The target was an ArsR-type helix-turn-helix domain protein from Terasakiella, and the binder was a nanobody. The site combined a largely hydrophobic patch on the target's helices with neighbouring acidic side chains.

Target sequence: MYINIMKYAIETFSALSDPIRLRCLSLLAVEGEVCICEFVYTLEEAQPKISRHMKSLKDAGLVQSRKEAQWMHFRISEHMSSWQEQAVGAAIVAMVDSEQSKEDAKRLKTMKNRPPR

Starting nanobody: EVQLLESGGGLVQAGDSLRLSCAASGRILKGFSFGWFRQAPGKEREFVAAIKWSDGSTYYADSVKGRFTISRDNAKNTVYLQMNSLKPEDTAIYYCAAAVLLPSGSTFSDSLPHYWGQGTQVTVSS

Predicted structure:
Amino acid sequence: MYINIMKYAIETFSALSDPIRLRCLSLLAVEGEVCICEFVYTLEEAQPKISRHMKSLKDAGLVQSRKEAQWMHFRISEHMSSWQEQAVGAAIVAMVDSEQSKEDAKRLKTMKNRPPR
Amino acid sequence: EVQLLESGGGLVQAGDSLRLSCAASGRILKGFSFGWFRQAPGKEREFVAAIKWSDGSTYYADSVKGRFTISRDNAKNTVYLQMNSLKPEDTAIYYCAAAVLLPSGSTFSDSLPHYWGQGTQVTVSS
């Protein structure tokens, strides 16, 4: 088995280089765990598009998912390398006080029938 | 932006107890983890304890397990470190810290926290 650190780094920073994925990561930091339905409501994007972005983050190893009943939930991965934790952390710090992150958090609070926590 | 303010440090004798407080202000998020680090003179800063804000899960350095307890009060946005059975080796500046994500494993590297307090001195005399 071999590791190509440059490939992992490119995948990580590529996954972070998108406005929708940054908003999703920021929401995960705000909420701890977020389901597809909550991302769809908050970002006002079609579910297939949200699913594709979350798969991109998951395939890069930055988020993890769990299915419970009809809900697919996501959280920031607990299995990242140290340098990935720092990269994702920096991205979140950059975003969580932005106007967009505050608007997204406020909108999510208006959602009815959110999955139980 | 999160600001952290430690309090409760002081001079105590070996065997005594002391409780540190860390008041957090600013936008506190469910994904945050909070922790305590300490630095003795001439030594590197080391992890002491951490708590996940969302569910209250706690993590401890081996050197303090059974003696120290980290806890939180969500209503006051405050994290506590109860330090029992203090030893002279516990003498250090204690820092409150916060990270915007949960670290992998059971301990925080001191490079993970994104927010730090100014520290509070704890001195344990023999």

Residues are numbered sequentially along each chain, not by an antibody scheme. All structures were models, and all effects on binding were predicted from them, not measured. Each step made substitutions in the reference, the best nanobody up to that point.

## Step 1: Positions 27, 31 and 115

Arg27Ile, Gly31Asp and Tyr115Val were combined. In CDR1, Arg27 had hydrogen-bonded to the backbone of target Val96, and Gly31 had made a backbone-to-backbone bond with target Ala29. Tyr115 in CDR3 had grazed target Val93.

The variant ranked lower, and no reliable binding pose emerged. Aspartate may have suited the acidic surroundings poorly, but no single substitution could be blamed.

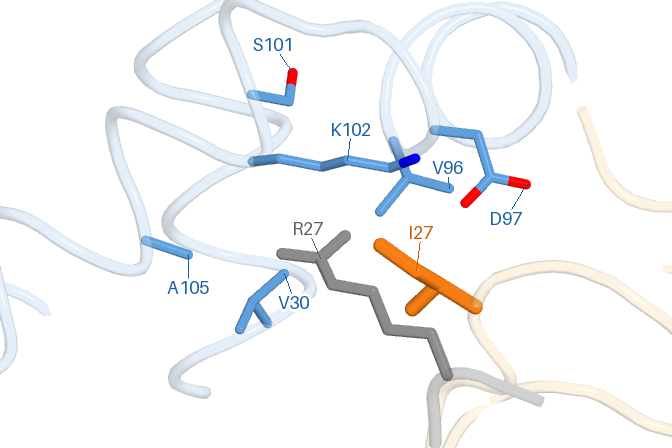
Arg27Ile near target Val96 and Asp97, with the old side chain gray, the new one orange and target residues blue. The close-ups each come from a single predicted structure, whose polar contacts are dashed; the discussion ignores those that don't recur across predictions.

## Step 2: Position 100

Val100Gln replaced a CDR3 side chain that rested on target Gly89, Ile92 and Val93. Predicted affinity was lower, and the model could not place the nanobody with confidence. This nonpolar surface probably offered a buried amide no hydrogen-bond partners.

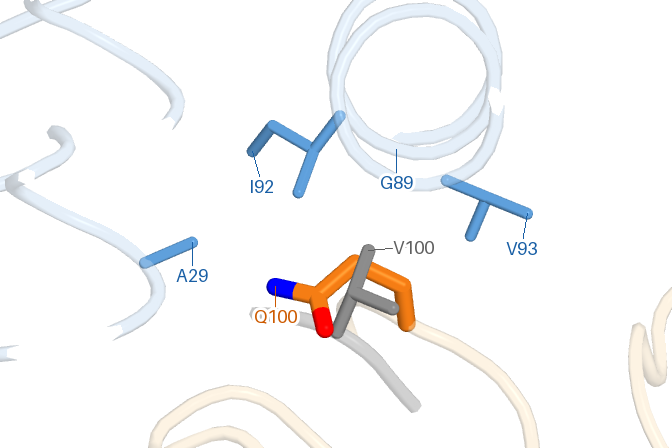
Val100Gln with target Gly89, Ile92 and Val93.

## Step 3: Position 111

Ser111Gln lengthened a CDR3 residue that hydrogen-bonded to target Gln86. The ranking was essentially unchanged. Glutamine only brushed Gln86, suggesting that the original bond contributed little.

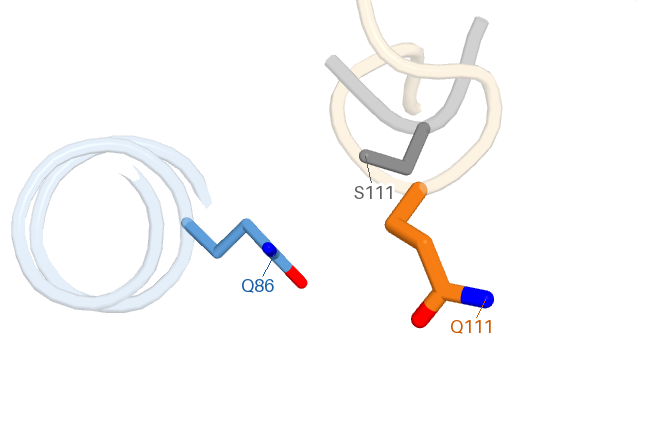
Ser111Gln beside target Gln86.

## Step 4: Position 29

Leu29Gln altered a CDR1 residue packed against target Ala29, Val30 and Val96. The calculation disfavored it and gave no dependable pose. Glutamine is close to leucine in size, so the likely cost was the loss of nonpolar surface.

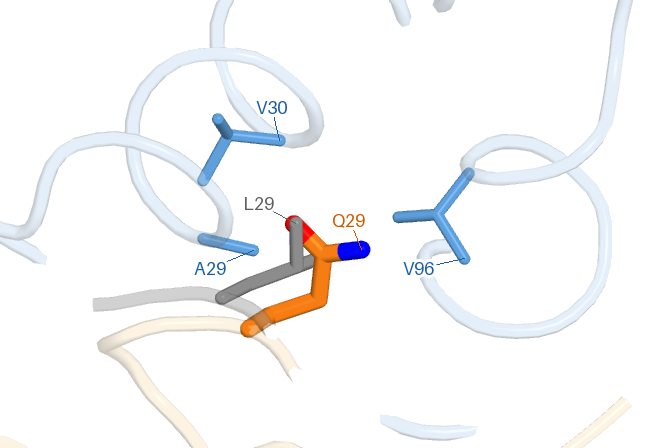
Leu29Gln with target Ala29, Val30 and Val96.

## Step 5: Positions 30 and 101

Lys30Glu was paired with Leu101Ser. Lys30 had bonded backbone to backbone with target Val30 and lain against Glu31, while Leu101 in CDR3 had covered target Ile76, Glu85, Val88 and Gly89.

The pair ranked about level with the reference. Glu30 kept both contacts despite its reversed charge, plausibly because the bond used only main-chain atoms. Ser101 scarcely reached target Glu85, so leucine's broad contact appeared dispensable.

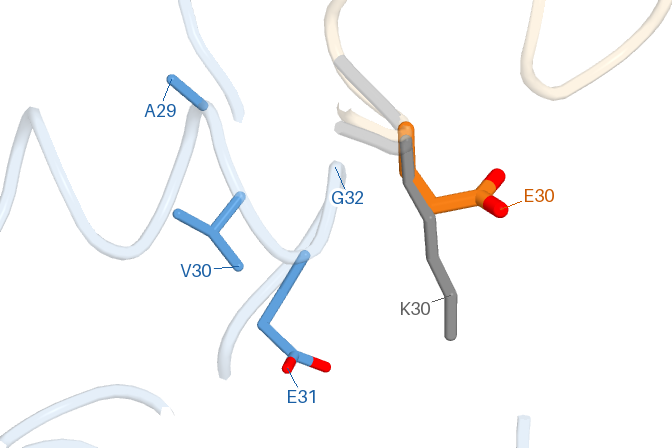
Lys30Glu near target Val30 and Glu31.

## Step 6: Position 104

Ser104Arg changed a CDR3 residue that hydrogen-bonded to target Glu85 through both backbone and side chain. Predicted affinity stayed about the same. Arginine kept the backbone bond and leaned on target His79, perhaps offsetting the lost hydroxyl bond, but formed no salt bridge.

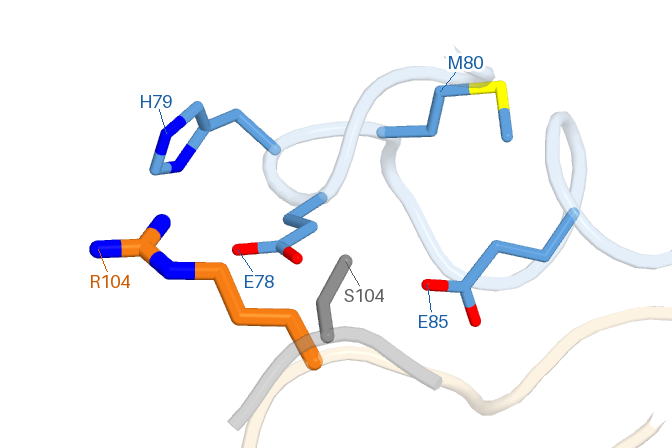
Ser104Arg with target His79 and Glu85.

## Step 7: Position 29

Leu29Pro again replaced the leucine lying on target Ala29, Val30 and Val96. It ranked lower, leaving the pose uncertain. Proline is nonpolar, but it may have been too short to span the patch, and its ring could have distorted CDR1.

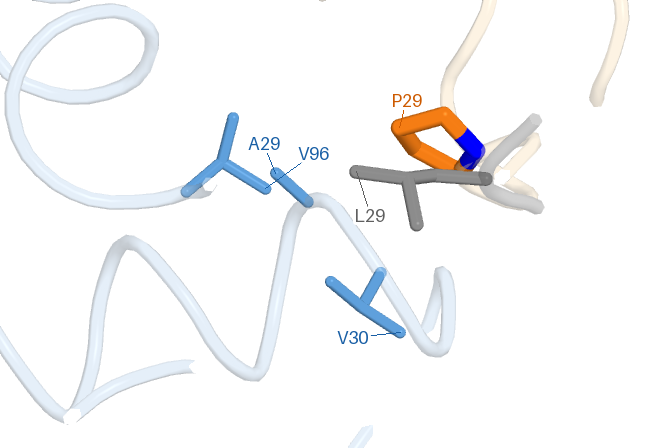
Leu29Pro with target Ala29, Val30 and Val96.

## Step 8: Position 29

Leu29Tyr put an aromatic ring in place of leucine's contacts with target Ala29, Val30 and Val96. Predicted affinity was higher, and this variant became the reference.

Tyrosine packed on both valines and hydrogen-bonded to target Asp97, although binder Arg27 lost its bond to Val96. The ring probably supplied the nonpolar surface glutamine lacked, while the hydroxyl reached the patch's polar edge.

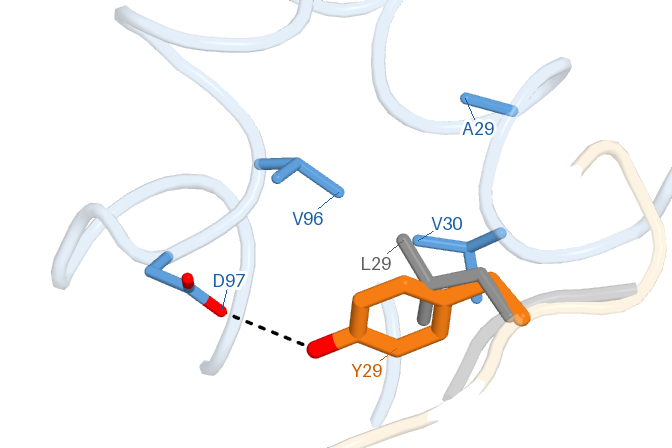
Leu29Tyr with target Val30, Val96 and Asp97.

## Step 9: Position 101

Leu101Thr shortened a side chain that now touched target Ile76, Glu85 and Val88. The calculation showed no clear preference.

Threonine retained only Glu85, and the pose shifted. Binder Val100 left target Ile92 and Val93, and Tyr29 left Val30, while binder Arg27, Lys30 and Phe32 gained contacts. These exchanges may have cancelled out.

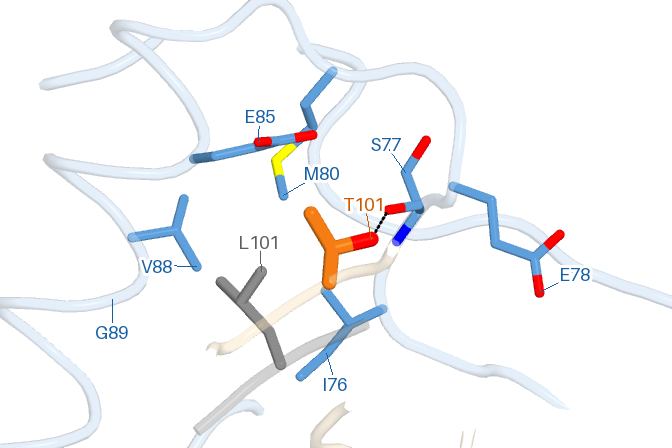
Leu101Thr near target Ile76, Glu85 and Val88.

## Step 10: Position 109

Ser109Ala removed a hydroxyl from a CDR3 residue with no persistent target contact. The variant ranked far lower.

Alanine made no steady contact either, but the nanobody moved, and its Lys52, Leu102 and Ser104 all lost their interactions with target Glu78. An indirect effect on loop shape was possible, though the contacts did not explain the shift.

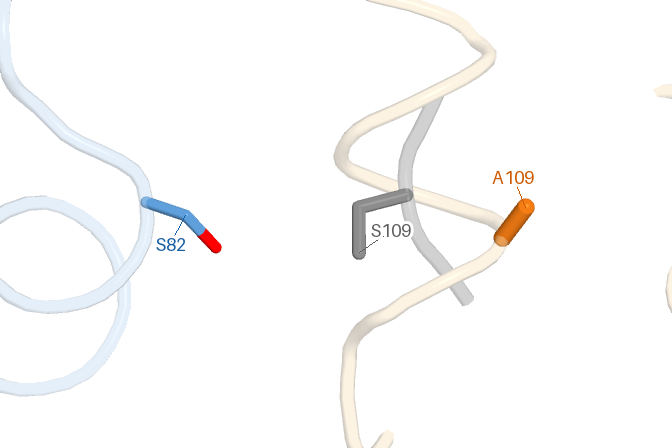
Ser109Ala with target Ser82.

## Step 11: Positions 27, 31 and 111

Arg27Ile, Gly31Ala and Ser111Arg came together. In this reference Arg27 had no steady contact, Gly31 bonded to the backbone of target Ala29, and Ser111 bonded to target Gln86.

Predicted affinity hardly moved. Ala31 kept the backbone bond and packed on target Ala29, Ile27 grazed target Lys102, and Arg111 found no lasting partner. Binder Tyr29 gained packing but lost its Asp97 bond, and two contacts with target Glu78 disappeared, so gains may have balanced losses.

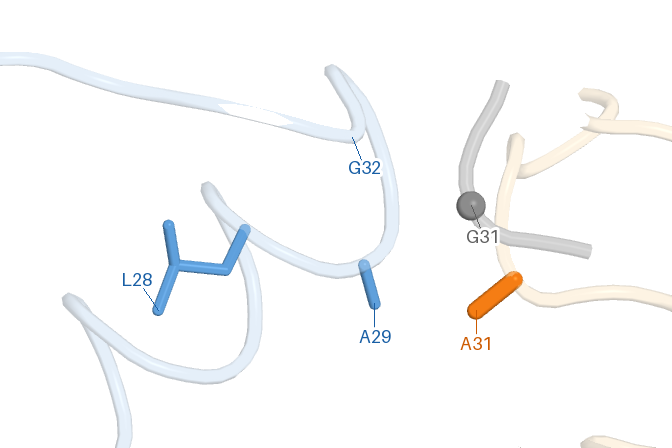
Gly31Ala near target Leu28, Ala29 and Gly32.

## Step 12: Position 54

Ser54Ile enlarged a CDR2 residue that had no regular contact with the target. The calculation favored it, and it joined Tyr29 in the reference.

Isoleucine packed on target Gly32, while binder Leu102 lost contact with Glu78. Glycine leaves its backbone exposed, and a branched nonpolar side chain probably covered that surface better than serine could.

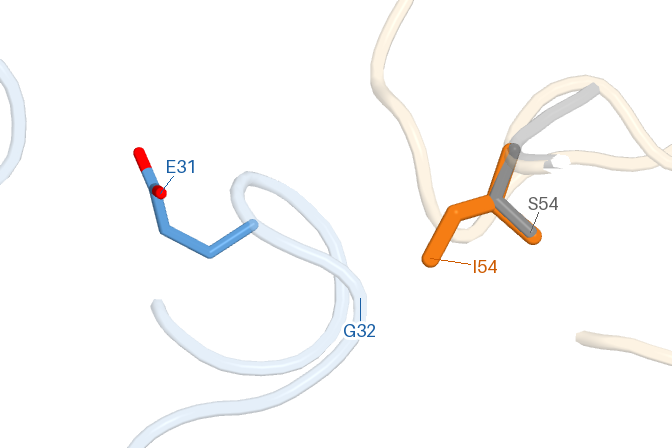
Ser54Ile beside target Glu31 and Gly32.

## Step 13: Positions 101, 106 and 111

Leu101Thr, Ser106Gly and Ser111Leu all fell in CDR3. Leu101 had packed on target Glu85 and Val88, Ser106 had no stable partner, and Ser111 had just reached target Gln86.

The design ranked alongside the reference. Thr101 stayed on Glu85, and neither Gly106 nor Leu111 engaged the target steadily, consistent with little being gained or lost.

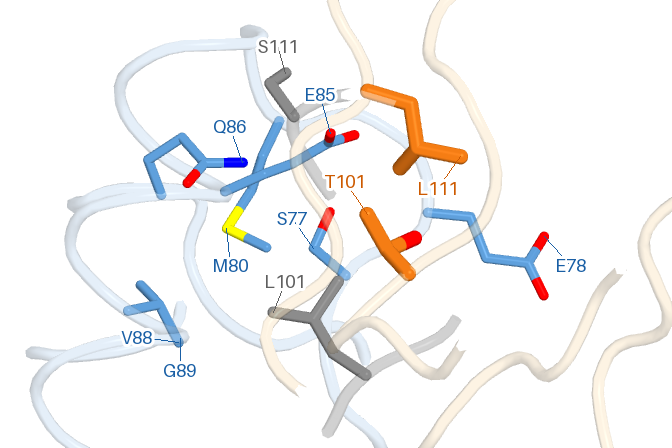
Leu101Thr and Ser111Leu near target Glu85, Gln86 and Val88.

## Step 14: Positions 31 and 104

Gly31Arg and Ser104Trp introduced two large side chains. Gly31 had bonded to target Ala29, and Ser104 to target Glu85 and the backbone of Glu78.

Predicted affinity was lower. Arg31 kept its backbone bond, packed on target Ala29 and Ile76, and bonded to the Ile76 backbone. However, Trp104 held no steady contact, and binder Ile54 left target Gly32. The losses apparently outweighed the additions, though neither substitution was tested alone.

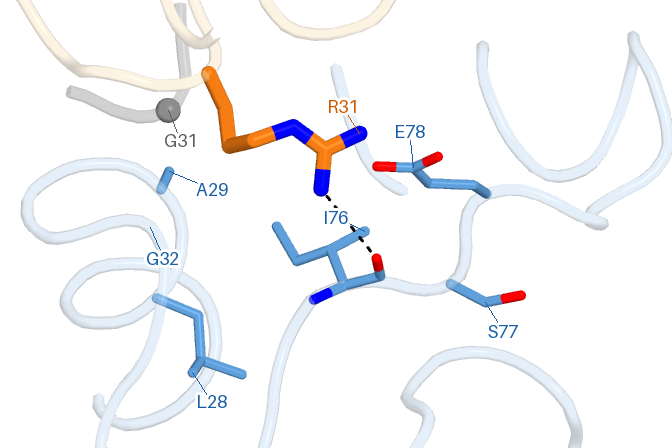
Gly31Arg with target Ala29, Gly32 and Ile76.

## Step 15: Positions 101 and 108

Leu101Thr was joined by Phe108Ile in CDR3. Leu101 had lain on target Glu85 and Val88, whereas Phe108 had no consistent target contact.

The pair ranked higher and was carried forward. Thr101 and, newly, binder Pro103 packed on Glu85, while Ile108 stayed off the target. Leu101Thr had been neutral on an earlier reference, hinting that Ile108 helped reshape the loop, but its effect was not isolated.

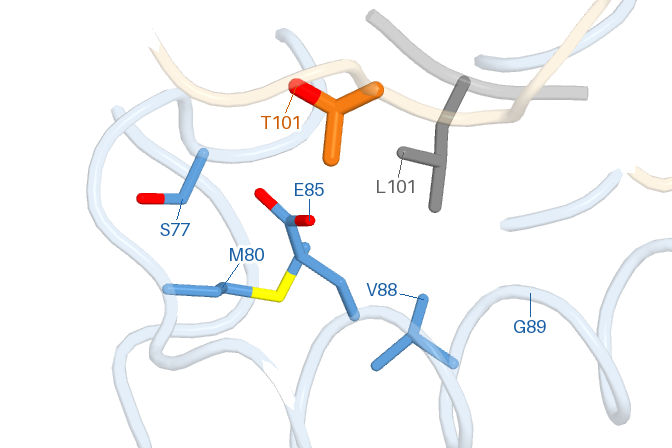
Leu101Thr near target Glu85, Val88 and Gly89.

## Step 16: Positions 99, 109 and 111

Ala99Tyr, Ser109Lys and Ser111Leu were made together in CDR3. Of the old residues, only Ser111 had a steady contact, its hydrogen bond to target Gln86.

The calculation favored the combination, which became the reference. Leu111 packed on target Ser82 and Glu85, while Tyr99 and Lys109 made no lasting contacts. Elsewhere, binder Arg27, Ile54 and Val100 gained packing on target Val30, Glu33 and Val93, respectively, and some other contacts lapsed. Leu111 had found no partner in step 13, so its fit probably depended on the surrounding loop.

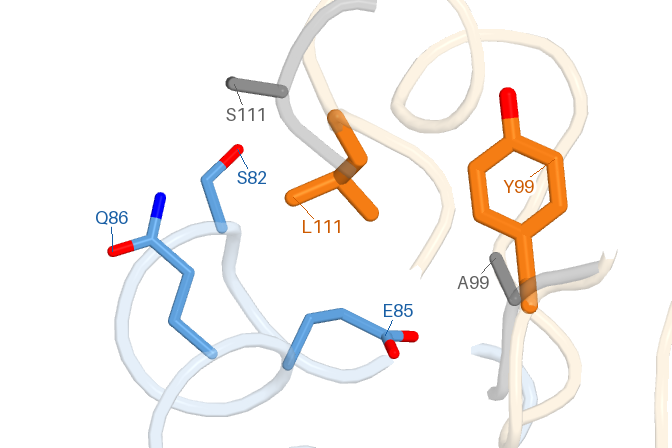
Ser111Leu and Ala99Tyr with target Ser82, Glu85 and Gln86, the old binder laid onto the new pose.

## Step 17: Position 111

Leu111Phe enlarged the side chain resting on target Ser82 and Glu85. It ranked lower. Phenylalanine kept both contacts and added target Ser81, and binder Tyr29 regained target Val30. The contacts therefore did not explain the decline, although the rigid ring may have fitted less comfortably.

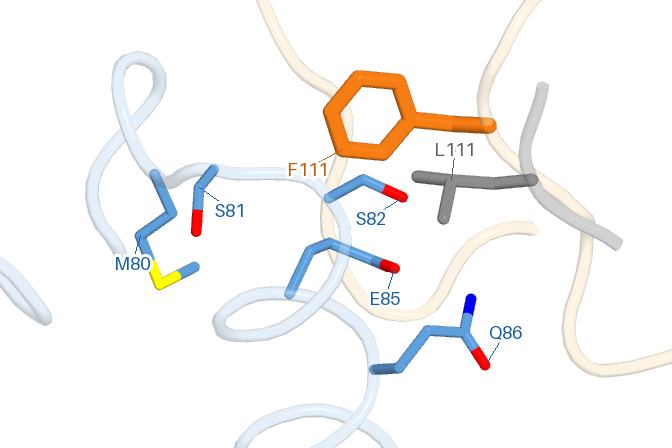
Leu111Phe with target Ser81, Ser82 and Glu85.

## What the predictions favored

The best design came from step 16 and carried Leu29Tyr, Ser54Ile, Ala99Tyr, Leu101Thr, Phe108Ile, Ser109Lys and Ser111Leu. It ranked far higher than the start, with a confidently modelled interface.

Final nanobody: EVQLLESGGGLVQAGDSLRLSCAASGRIYKGFSFGWFRQAPGKEREFVAAIKWIDGSTYYADSVKGRFTISRDNAKNTVYLQMNSLKPEDTAIYYCAAYVTLPSGSTIKDLLPHYWGQGTQVTVSS

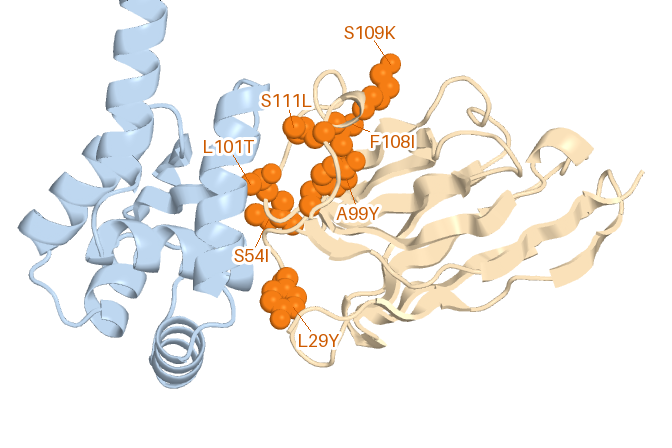
The final complex, target pale blue and binder pale orange, with side chains that differ from the start as orange spheres.

The predictions favored nonpolar cover on the target's hydrophobic patch: valine at binder position 100 against Gly89, Ile92 and Val93, and tyrosine at 29 against Val96, its hydroxyl reaching Asp97. CDR1 also held target Ala29 and Val30 through backbone bonds from positions 31 and 30.

Around this core, the calculation preferred isoleucine at binder position 54 over the target's Gly32 loop, and leucine over phenylalanine at 111. A small polar residue sufficed at 101. Complementary charges completed the final model, with binder Arg27, Lys52 and Asp55 paired to target Asp97, Glu78 and Arg75, respectively.

The substitutions to avoid, by these predictions, were glutamine at 29 or 100, proline at 29 and especially alanine at 109. Aspartate or arginine at 31 and tryptophan at 104 were suspect, though seen only in combinations.